# Mutations in a minibinder designed against a Bacillota glutaredoxin

The target was a glutaredoxin from Bacillota.

Target sequence: MKGDVFMQIKIIGSHQCPDTLYALHVLAEKGYEVDFVDILGSHAGLKEYLTLRETDALYKDICGTQRLGIPCMILEDGTKTLSLKDCLK

Starting binder sequence: MNEKEKKETKEERLDRLLDRLLYRLRRVMRAAPLGDPPGRPASPEQQAAIQKMIHEGAAEYRAILRE

Here is the predicted structure of the unmutated complex.
Amino acid sequence: MKGDVFMQIKIIGSHQCPDTLYALHVLAEKGYEVDFVDILGSHAGLKEYLTLRETDALYKDICGTQRLGIPCMILEDGTKTLSLKDCLK
Amino acid sequence: MNEKEKKETKEERLDRLLDRLLYRLRRVMRAAPLGDPPGRPASPEQQAAIQKMIHEGAAEYRAILRE
């Protein structure tokens, strides 16, 4: 049995956000292959973020507020969370 | 009854909003405080401006989505 389980994670956030930087470091140390989406770095990144923020139930408590809701972690199986602890076990 | 030409789609309107928002956000990130040299981003004022721009832009984005 091969232990080639991909631990891939998408992180939507910003390098100017300390919580995003912390999540990037911790999840990389835990062995995730990180796909980072910078919400300020590209049209596509901003679009993906705003689409989630304004349409996904994950953001129901953030939508309409001044909170950004980053980092957002999306696991390979499609699970979405705003809580880093959900990714650490 | 209504004379309708082909209209810009909802997706095209959302994309235009995103372009304008991103352009404005990147200008704030690059703007130096008045009188200071460029290259020191991330002031509390710049962070607050970014949060406000995203808050307001997200509200416009949501309004278009709900049409």

All structures and effects on binding were computed, not measured, and are at best reasonable estimates.

## p.Arg62Val

The starting binder served as the first reference. Its Arg62, in helix 2, lay against target Glu54 and Cys63. Introducing p.Arg62Val brought a large decline in predicted binding, and the mutation was discarded. Valine reached only Glu54, the binder shifted, and the salt bridges from binder Glu11 and Asp15 to target Lys47 disappeared. A short side chain probably could not span the gap to the target's Cys63 loop.

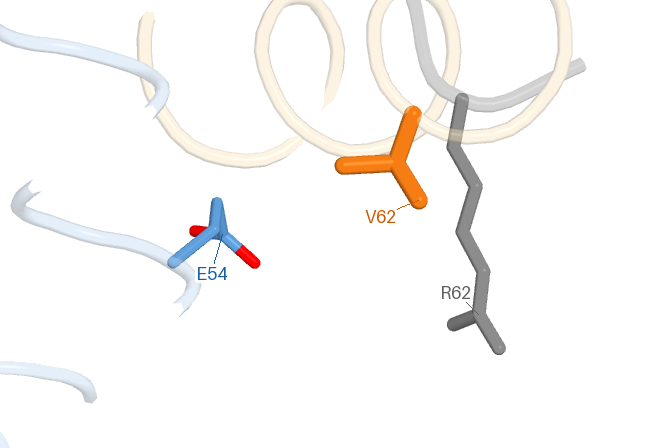
Mutation p.Arg62Val near target Glu54, with the old binder laid onto the new pose (old side chain gray, new one orange, target residues blue). Throughout, dashed lines are the polar contacts of just the one model drawn; the text goes by what most predictions agree on, which may be fewer bonds.

## p.Arg62Lys

Lysine next replaced the arginine that met target Glu54 and Cys63, preserving its positive charge. The binder with p.Arg62Lys was a weaker predicted hit than the reference and was set aside. Lys62 only grazed Glu54, the pose moved, and the salt bridges to target Lys47 were again lost. Charge may have softened the penalty relative to valine, but arginine's reach and broad guanidinium group seemed to matter too.

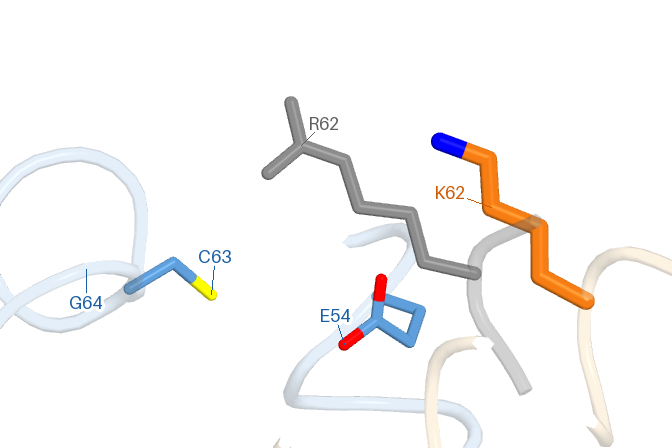
Mutation p.Arg62Lys beside target Glu54, Cys63 and Gly64.

## p.Leu22Phe

Binder Leu22, in helix 1, rested against target Leu40, Ser42 and Leu46. For the p.Leu22Phe variant, predicted affinity stayed about level, leaving the reference in place. Phenylalanine kept these neighbors and added target Gly41, while binder Arg26 lost its hydrogen bond to that glycine's backbone. The site apparently had room for a ring without rewarding it.

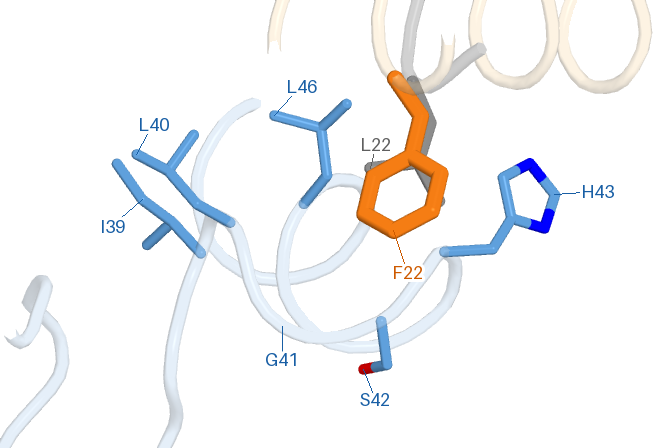
Mutation p.Leu22Phe among target Leu40, Gly41, Ser42 and Leu46.

## p.Arg26Ala/p.Ile54Glu

Binder Arg26, in helix 1, hydrogen-bonded to the backbone of target Leu40 and Gly41, while Ile54, in helix 2, contacted target Tyr49 and Leu68. The p.Arg26Ala/p.Ile54Glu variant was predicted to be a far weaker binder than the reference and was dropped. It could not be placed reliably on the target. Burying a carboxylate among hydrophobic side chains was a plausible cause, although the mutations were not tested separately.

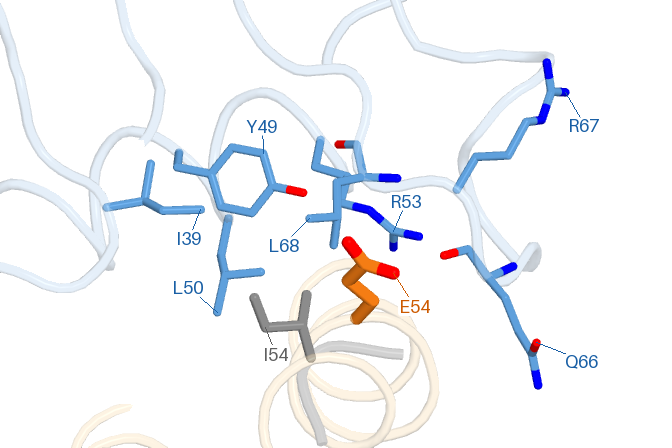
Mutation p.Ile54Glu near target Tyr49, Arg53 and Leu68, with the variant laid onto the earlier design's pose.

## p.Asp15Gln/p.Leu18Tyr

In binder helix 1, Asp15 touched target His43 and formed a salt bridge with Lys47, while Leu18 nestled among target His43, Leu46 and Lys47. Introducing p.Asp15Gln/p.Leu18Tyr lowered predicted binding, so neither mutation was kept. Gln15 made no stable contact, and Tyr18 lay against target Lys47 and Leu50, away from His43 and Leu46. The lost charge pair, the bulky ring or both could have been responsible.

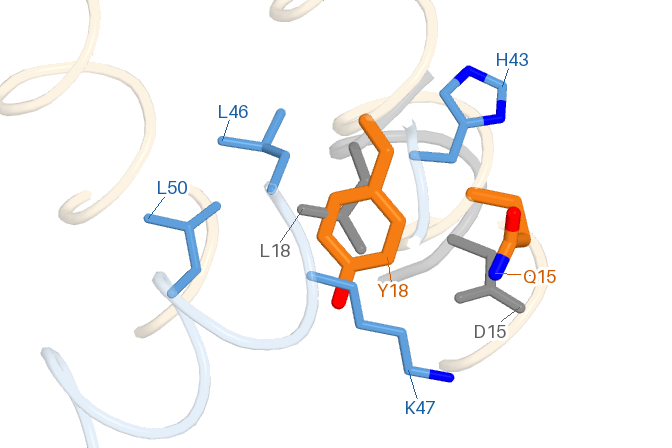
Mutations p.Asp15Gln/p.Leu18Tyr facing target His43, Leu46, Lys47 and Leu50.

## p.Leu22Met/p.Arg62Ser

This design changed binder Leu22, which met target Leu40, Ser42 and Leu46, and binder Arg62, which met target Glu54 and Cys63. With p.Leu22Met/p.Arg62Ser, the binder was a much weaker predicted hit than the reference and was rejected. Methionine preserved leucine's contacts, but serine scarcely reached Glu54, and the salt bridges to target Lys47 vanished. The earlier losses at position 62 made serine the likelier cause.

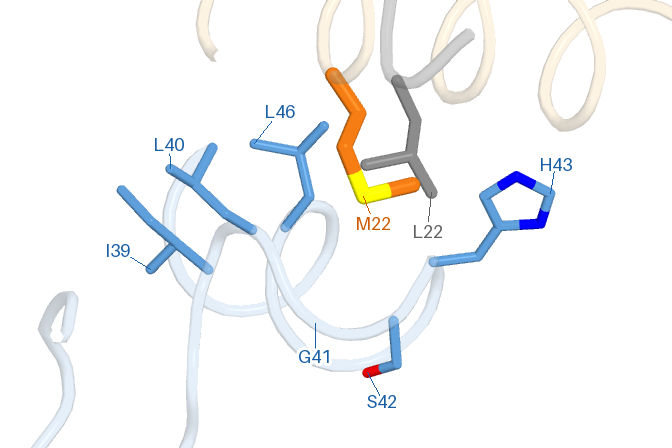
Mutation p.Leu22Met beside target Leu40, Ser42 and Leu46.

## p.Leu18Phe

Binder Leu18, seated among target His43, Leu46 and Lys47, was now mutated alone. For the p.Leu18Phe variant, computed affinity fell, and the reference stood. The ring exchanged Leu46 for target Leu50, and binder Glu11 lost its salt bridge to Lys47. Since both side chains are hydrophobic, leucine's smaller, branched shape probably fitted this helical surface better.

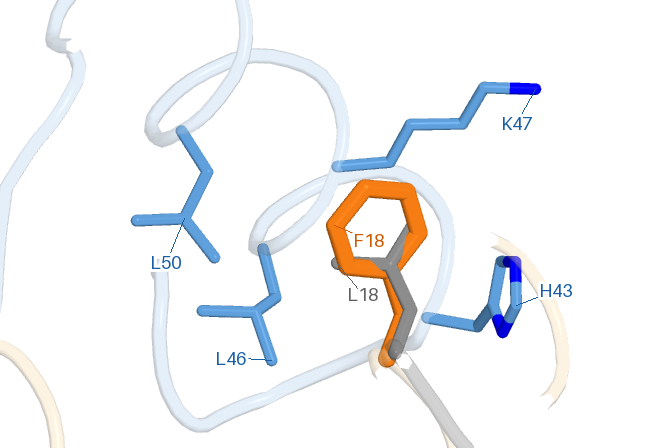
Mutation p.Leu18Phe with target His43, Leu46, Lys47 and Leu50.

## p.Leu65Asn

Binder Leu65, near the end of helix 2, only brushed target Glu54 and Thr55. The p.Leu65Asn variant was modelled as a far weaker binder than the reference and was not retained. Asn65 had no lasting target contact, and binder Ala58 moved from target Glu54 to Arg53. These changes did not explain so large a loss. Leucine may have stabilized the binder itself, as asparagine is polar and a poorer helix former.

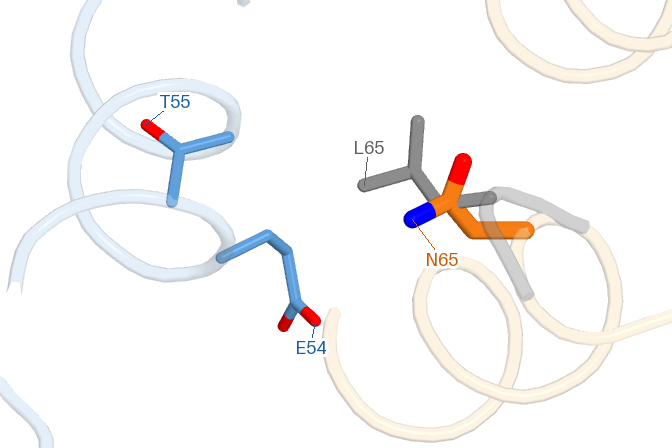
Mutation p.Leu65Asn near target Glu54 and Thr55.

## p.Leu18Met/p.Ile54Asn

Binder Leu18 contacted target His43, Leu46 and Lys47, and binder Ile54 contacted target Tyr49 and Leu68. Introducing p.Leu18Met/p.Ile54Asn gave a decline in expected binding, and the pair was discarded. In a shifted pose, Met18 kept leucine's partners and added target Leu50. Asn54 left its hydrophobic neighbors to touch target Gly64 and hydrogen-bond to Arg53 and the Thr65 backbone. These polar contacts may have been a poor trade, though methionine could also have contributed.

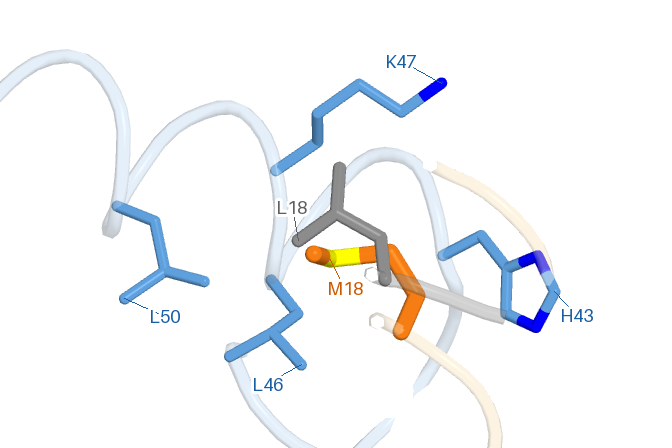
Mutation p.Leu18Met among target His43, Leu46, Lys47 and Leu50.

## p.Tyr61Ser

Binder Tyr61, in helix 2, leaned on target Leu50 and hydrogen-bonded to Thr51. The binder with p.Tyr61Ser was a far weaker predicted hit, so the reference was unchanged. Serine made only glancing contact with target Leu50 and Glu54, and binder Arg62 parted from target Cys63. Removing the ring presumably left Leu50 poorly covered.

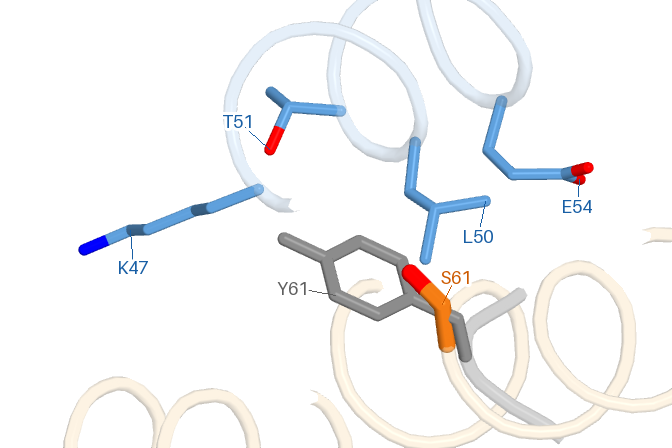
Mutation p.Tyr61Ser facing target Lys47, Leu50, Thr51 and Glu54.

## p.Tyr61Phe

Here binder position 61 kept the ring that met target Leu50 and gave up the hydroxyl that bonded to Thr51. For the p.Tyr61Phe variant, predicted affinity rose, and this design became the reference. Phe61 lay against target Leu50, Thr51 and Glu54. Elsewhere, binder Pro41 reached target Pro18, and binder Ile54 reached target Arg53. The ring seemed to be the useful part, while the hydroxyl's hydrogen bond perhaps did not repay the cost of shedding water.

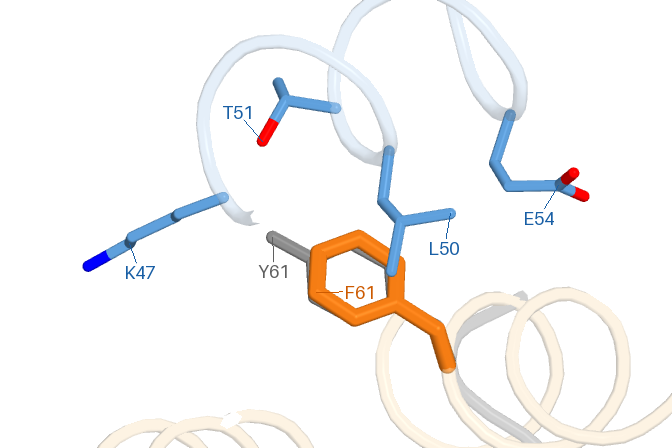
Mutation p.Tyr61Phe facing target Lys47, Leu50, Thr51 and Glu54.

## p.Gly39Lys/p.Ala58Gly

Gly39, in the binder's loop, lightly touched target His15 and Leu21, while Ala58, in binder helix 2, sat against target Glu54. The p.Gly39Lys/p.Ala58Gly variant was a stronger predicted binder than the reference, and both mutations were carried forward with p.Tyr61Phe. Lys39 rested on His15, whereas Gly58 only skimmed target Leu50 and Glu54. New hydrogen bonds joined the binder's Pro38 backbone to target Gln16 and binder His55 to the target's Gly64 backbone, and binder Ile50 met target Leu68. Lysine may have anchored the loop, or glycine may have let helix 2 settle closer; neither was tested alone.

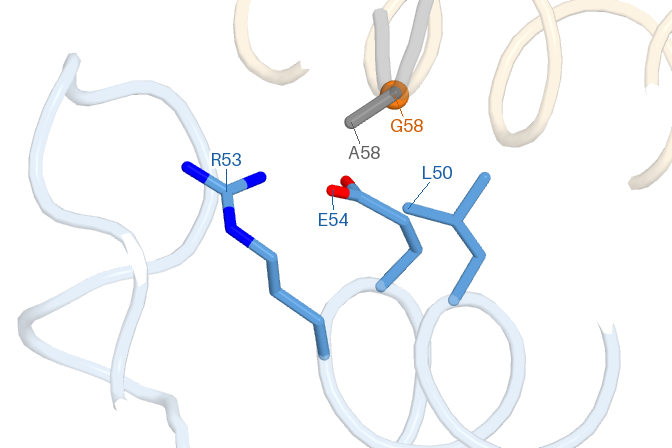
Mutation p.Ala58Gly near target Leu50, Arg53 and Glu54.

## p.Met29Leu/p.Gln51Arg

In the new reference, Met29 of helix 1 touched target Gln16, and Gln51 of helix 2 touched target Gln66 and Leu68. Introducing p.Met29Leu/p.Gln51Arg produced no appreciable shift in predicted binding, and the pair was not adopted. Leu29 kept Gln16 and added target Leu40, while Arg51 retained glutamine's partners. The added charge formed no salt bridge, which may explain why it brought no evident benefit.

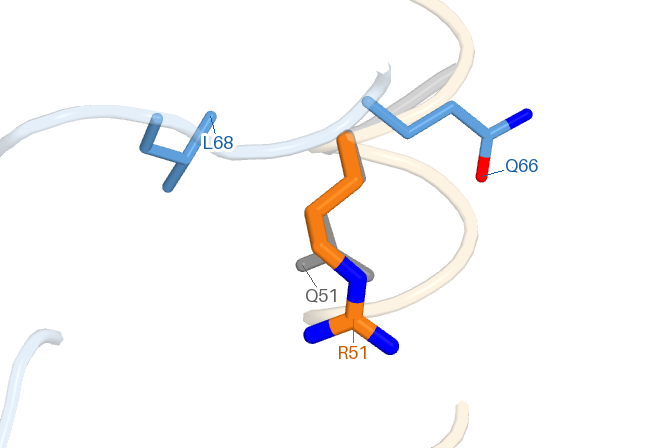
Mutation p.Gln51Arg beside target Gln66 and Leu68.

## p.Arg26Leu/p.Met29Leu

Binder Arg26 hydrogen-bonded to the backbone of target Leu40, and binder Met29 adjoined target Gln16. The binder with p.Arg26Leu/p.Met29Leu was predicted to be a comparable hit to the reference, which was kept. Leu26 hardly reached Leu40, and Leu29 maintained the Gln16 contact. The arginine's hydrogen bond thus appeared dispensable, suggesting that glutamate had been the larger problem in p.Arg26Ala/p.Ile54Glu.

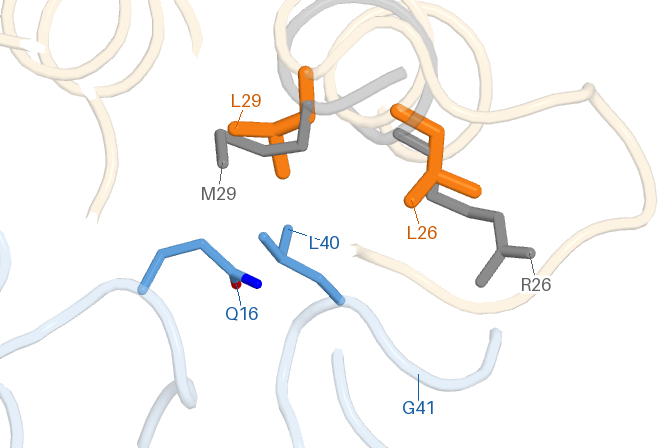
Mutations p.Arg26Leu/p.Met29Leu near target Gln16, Leu40 and Gly41.

## p.Ile54Val/p.Arg62Met

Binder Ile54 now contacted target Tyr49, Arg53 and Leu68, while binder Arg62 formed a salt bridge with target Glu54 and touched Cys63. For the p.Ile54Val/p.Arg62Met variant, modelled affinity fell sharply, and the design was rejected. Valine lost Tyr49, and uncharged methionine lay against target Glu54 and Thr55. The pose shifted, separating binder Pro38 and Lys39 from target Gln16 and His15. The decline matched earlier replacements of Arg62, although the smaller valine may have added to it.

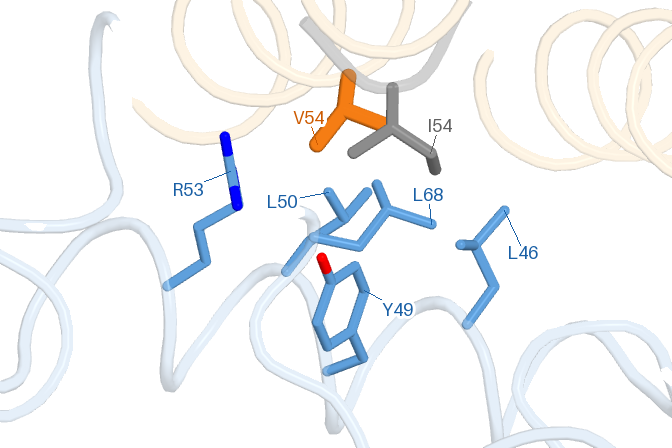
Mutation p.Ile54Val among target Tyr49, Leu50, Arg53 and Leu68.

## p.Gln46Glu

Binder Gln46, early in helix 2, had no persistent contact with the target. The p.Gln46Glu variant was essentially no different from the reference in predicted binding and was not kept. Glutamate likewise found no partner, presumably lying too far from the target for its charge to matter.

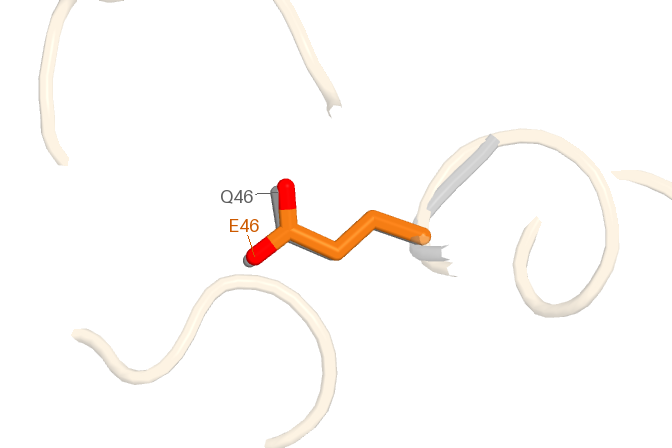
Mutation p.Gln46Glu, with no target residue close enough to be drawn.

## p.Leu18Tyr/p.His55Asn

Binder Leu18 met target His43, Leu46 and Lys47. His55, in binder helix 2, hydrogen-bonded to the target's Gly64 backbone and lay along Thr65 and Gln66. Introducing p.Leu18Tyr/p.His55Asn caused a steep decline in computed binding, and the reference stood. Tyr18 added target Leu50, and Asn55 bonded instead to target Arg53 and the Thr65 backbone. Binder Leu25 lost target Leu46, and binder Pro38 and Lys39 lost their links to target Gln16 and His15. A ring at position 18 again seemed to fit poorly, but its effect could not be separated from the loss of histidine.

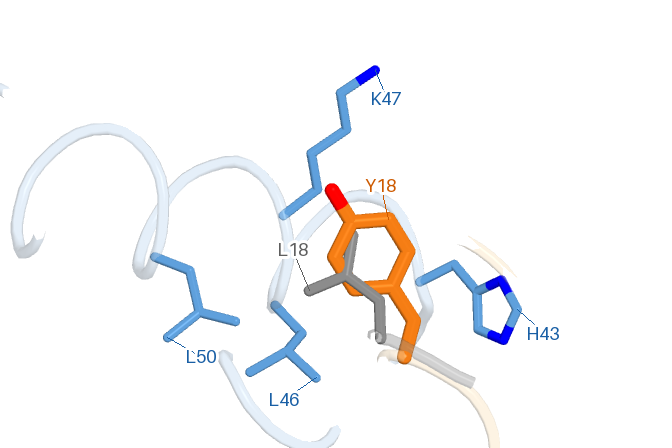
Mutation p.Leu18Tyr with target His43, Leu46, Lys47 and Leu50.

## p.Phe61Leu

Binder Phe61 covered target Leu50, Thr51 and Glu54. With p.Phe61Leu, the binder was a far weaker predicted hit than the reference, and the mutation was dropped. Leucine retained Leu50 and Glu54 but missed Thr51, and the hydrogen bond from binder Pro38 to target Gln16 disappeared. Together with the serine and tyrosine results, this suggested that the site needed a broad aromatic face as well as hydrophobicity.

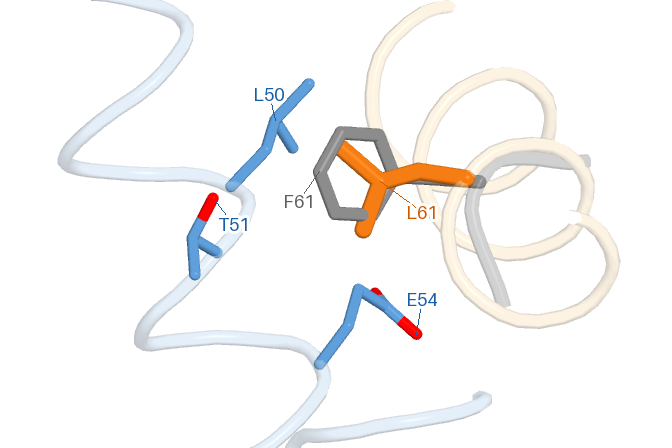
Mutation p.Phe61Leu beside target Leu50, Thr51 and Glu54.

## The final design: p.Gly39Lys/p.Ala58Gly/p.Tyr61Phe

The best design carried p.Gly39Lys/p.Ala58Gly/p.Tyr61Phe. It was predicted to bind far better than the starting binder, and its interface was modelled with confidence.

Final binder sequence: MNEKEKKETKEERLDRLLDRLLYRLRRVMRAAPLGDPPKRPASPEQQAAIQKMIHEGGAEFRAILRE

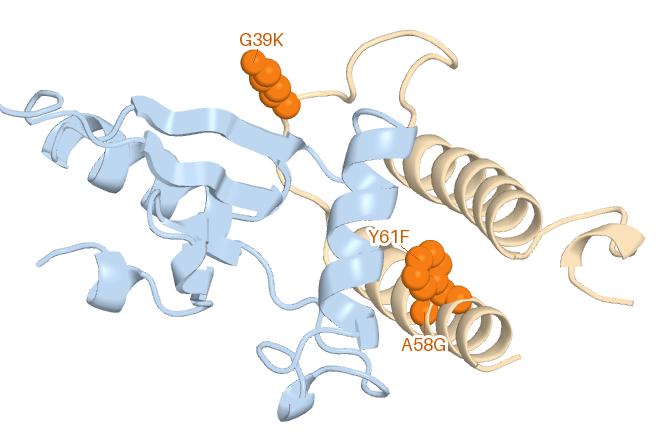
The whole final complex, with the target pale blue, the binder pale orange and the side chains that differ from the start as orange spheres.

In binder helix 1, the predictions favored a leucine face at positions 18, 21, 22 and 25 over the target's Leu40 and Leu46 patch, flanked by acidic Glu11, Asp15 and Asp19 facing target His43 and Lys47. Several of these residues were never varied. Position 18 did best as leucine, whereas position 22 tolerated phenylalanine.

In helix 2, they favored phenylalanine at 61 over target Leu50 and Thr51, and arginine at 62 reaching target Glu54 and Cys63. Less certainly, because the evidence came from paired mutations, they favored isoleucine at 54 against target Tyr49 and Leu68, and histidine at 55 along the target's Gly64 to Gln66 loop. Glycine at 58 and lysine at loop position 39 were favored as a pair. Binder positions 26, 29, 46 and 51 accepted some substitutions without gain.

The predictions argued against replacing binder Arg62, even with lysine, removing the ring at 61, adding a ring at 18, or exchanging the peripheral Leu65 for asparagine, and probably against a polar or charged side chain at 54.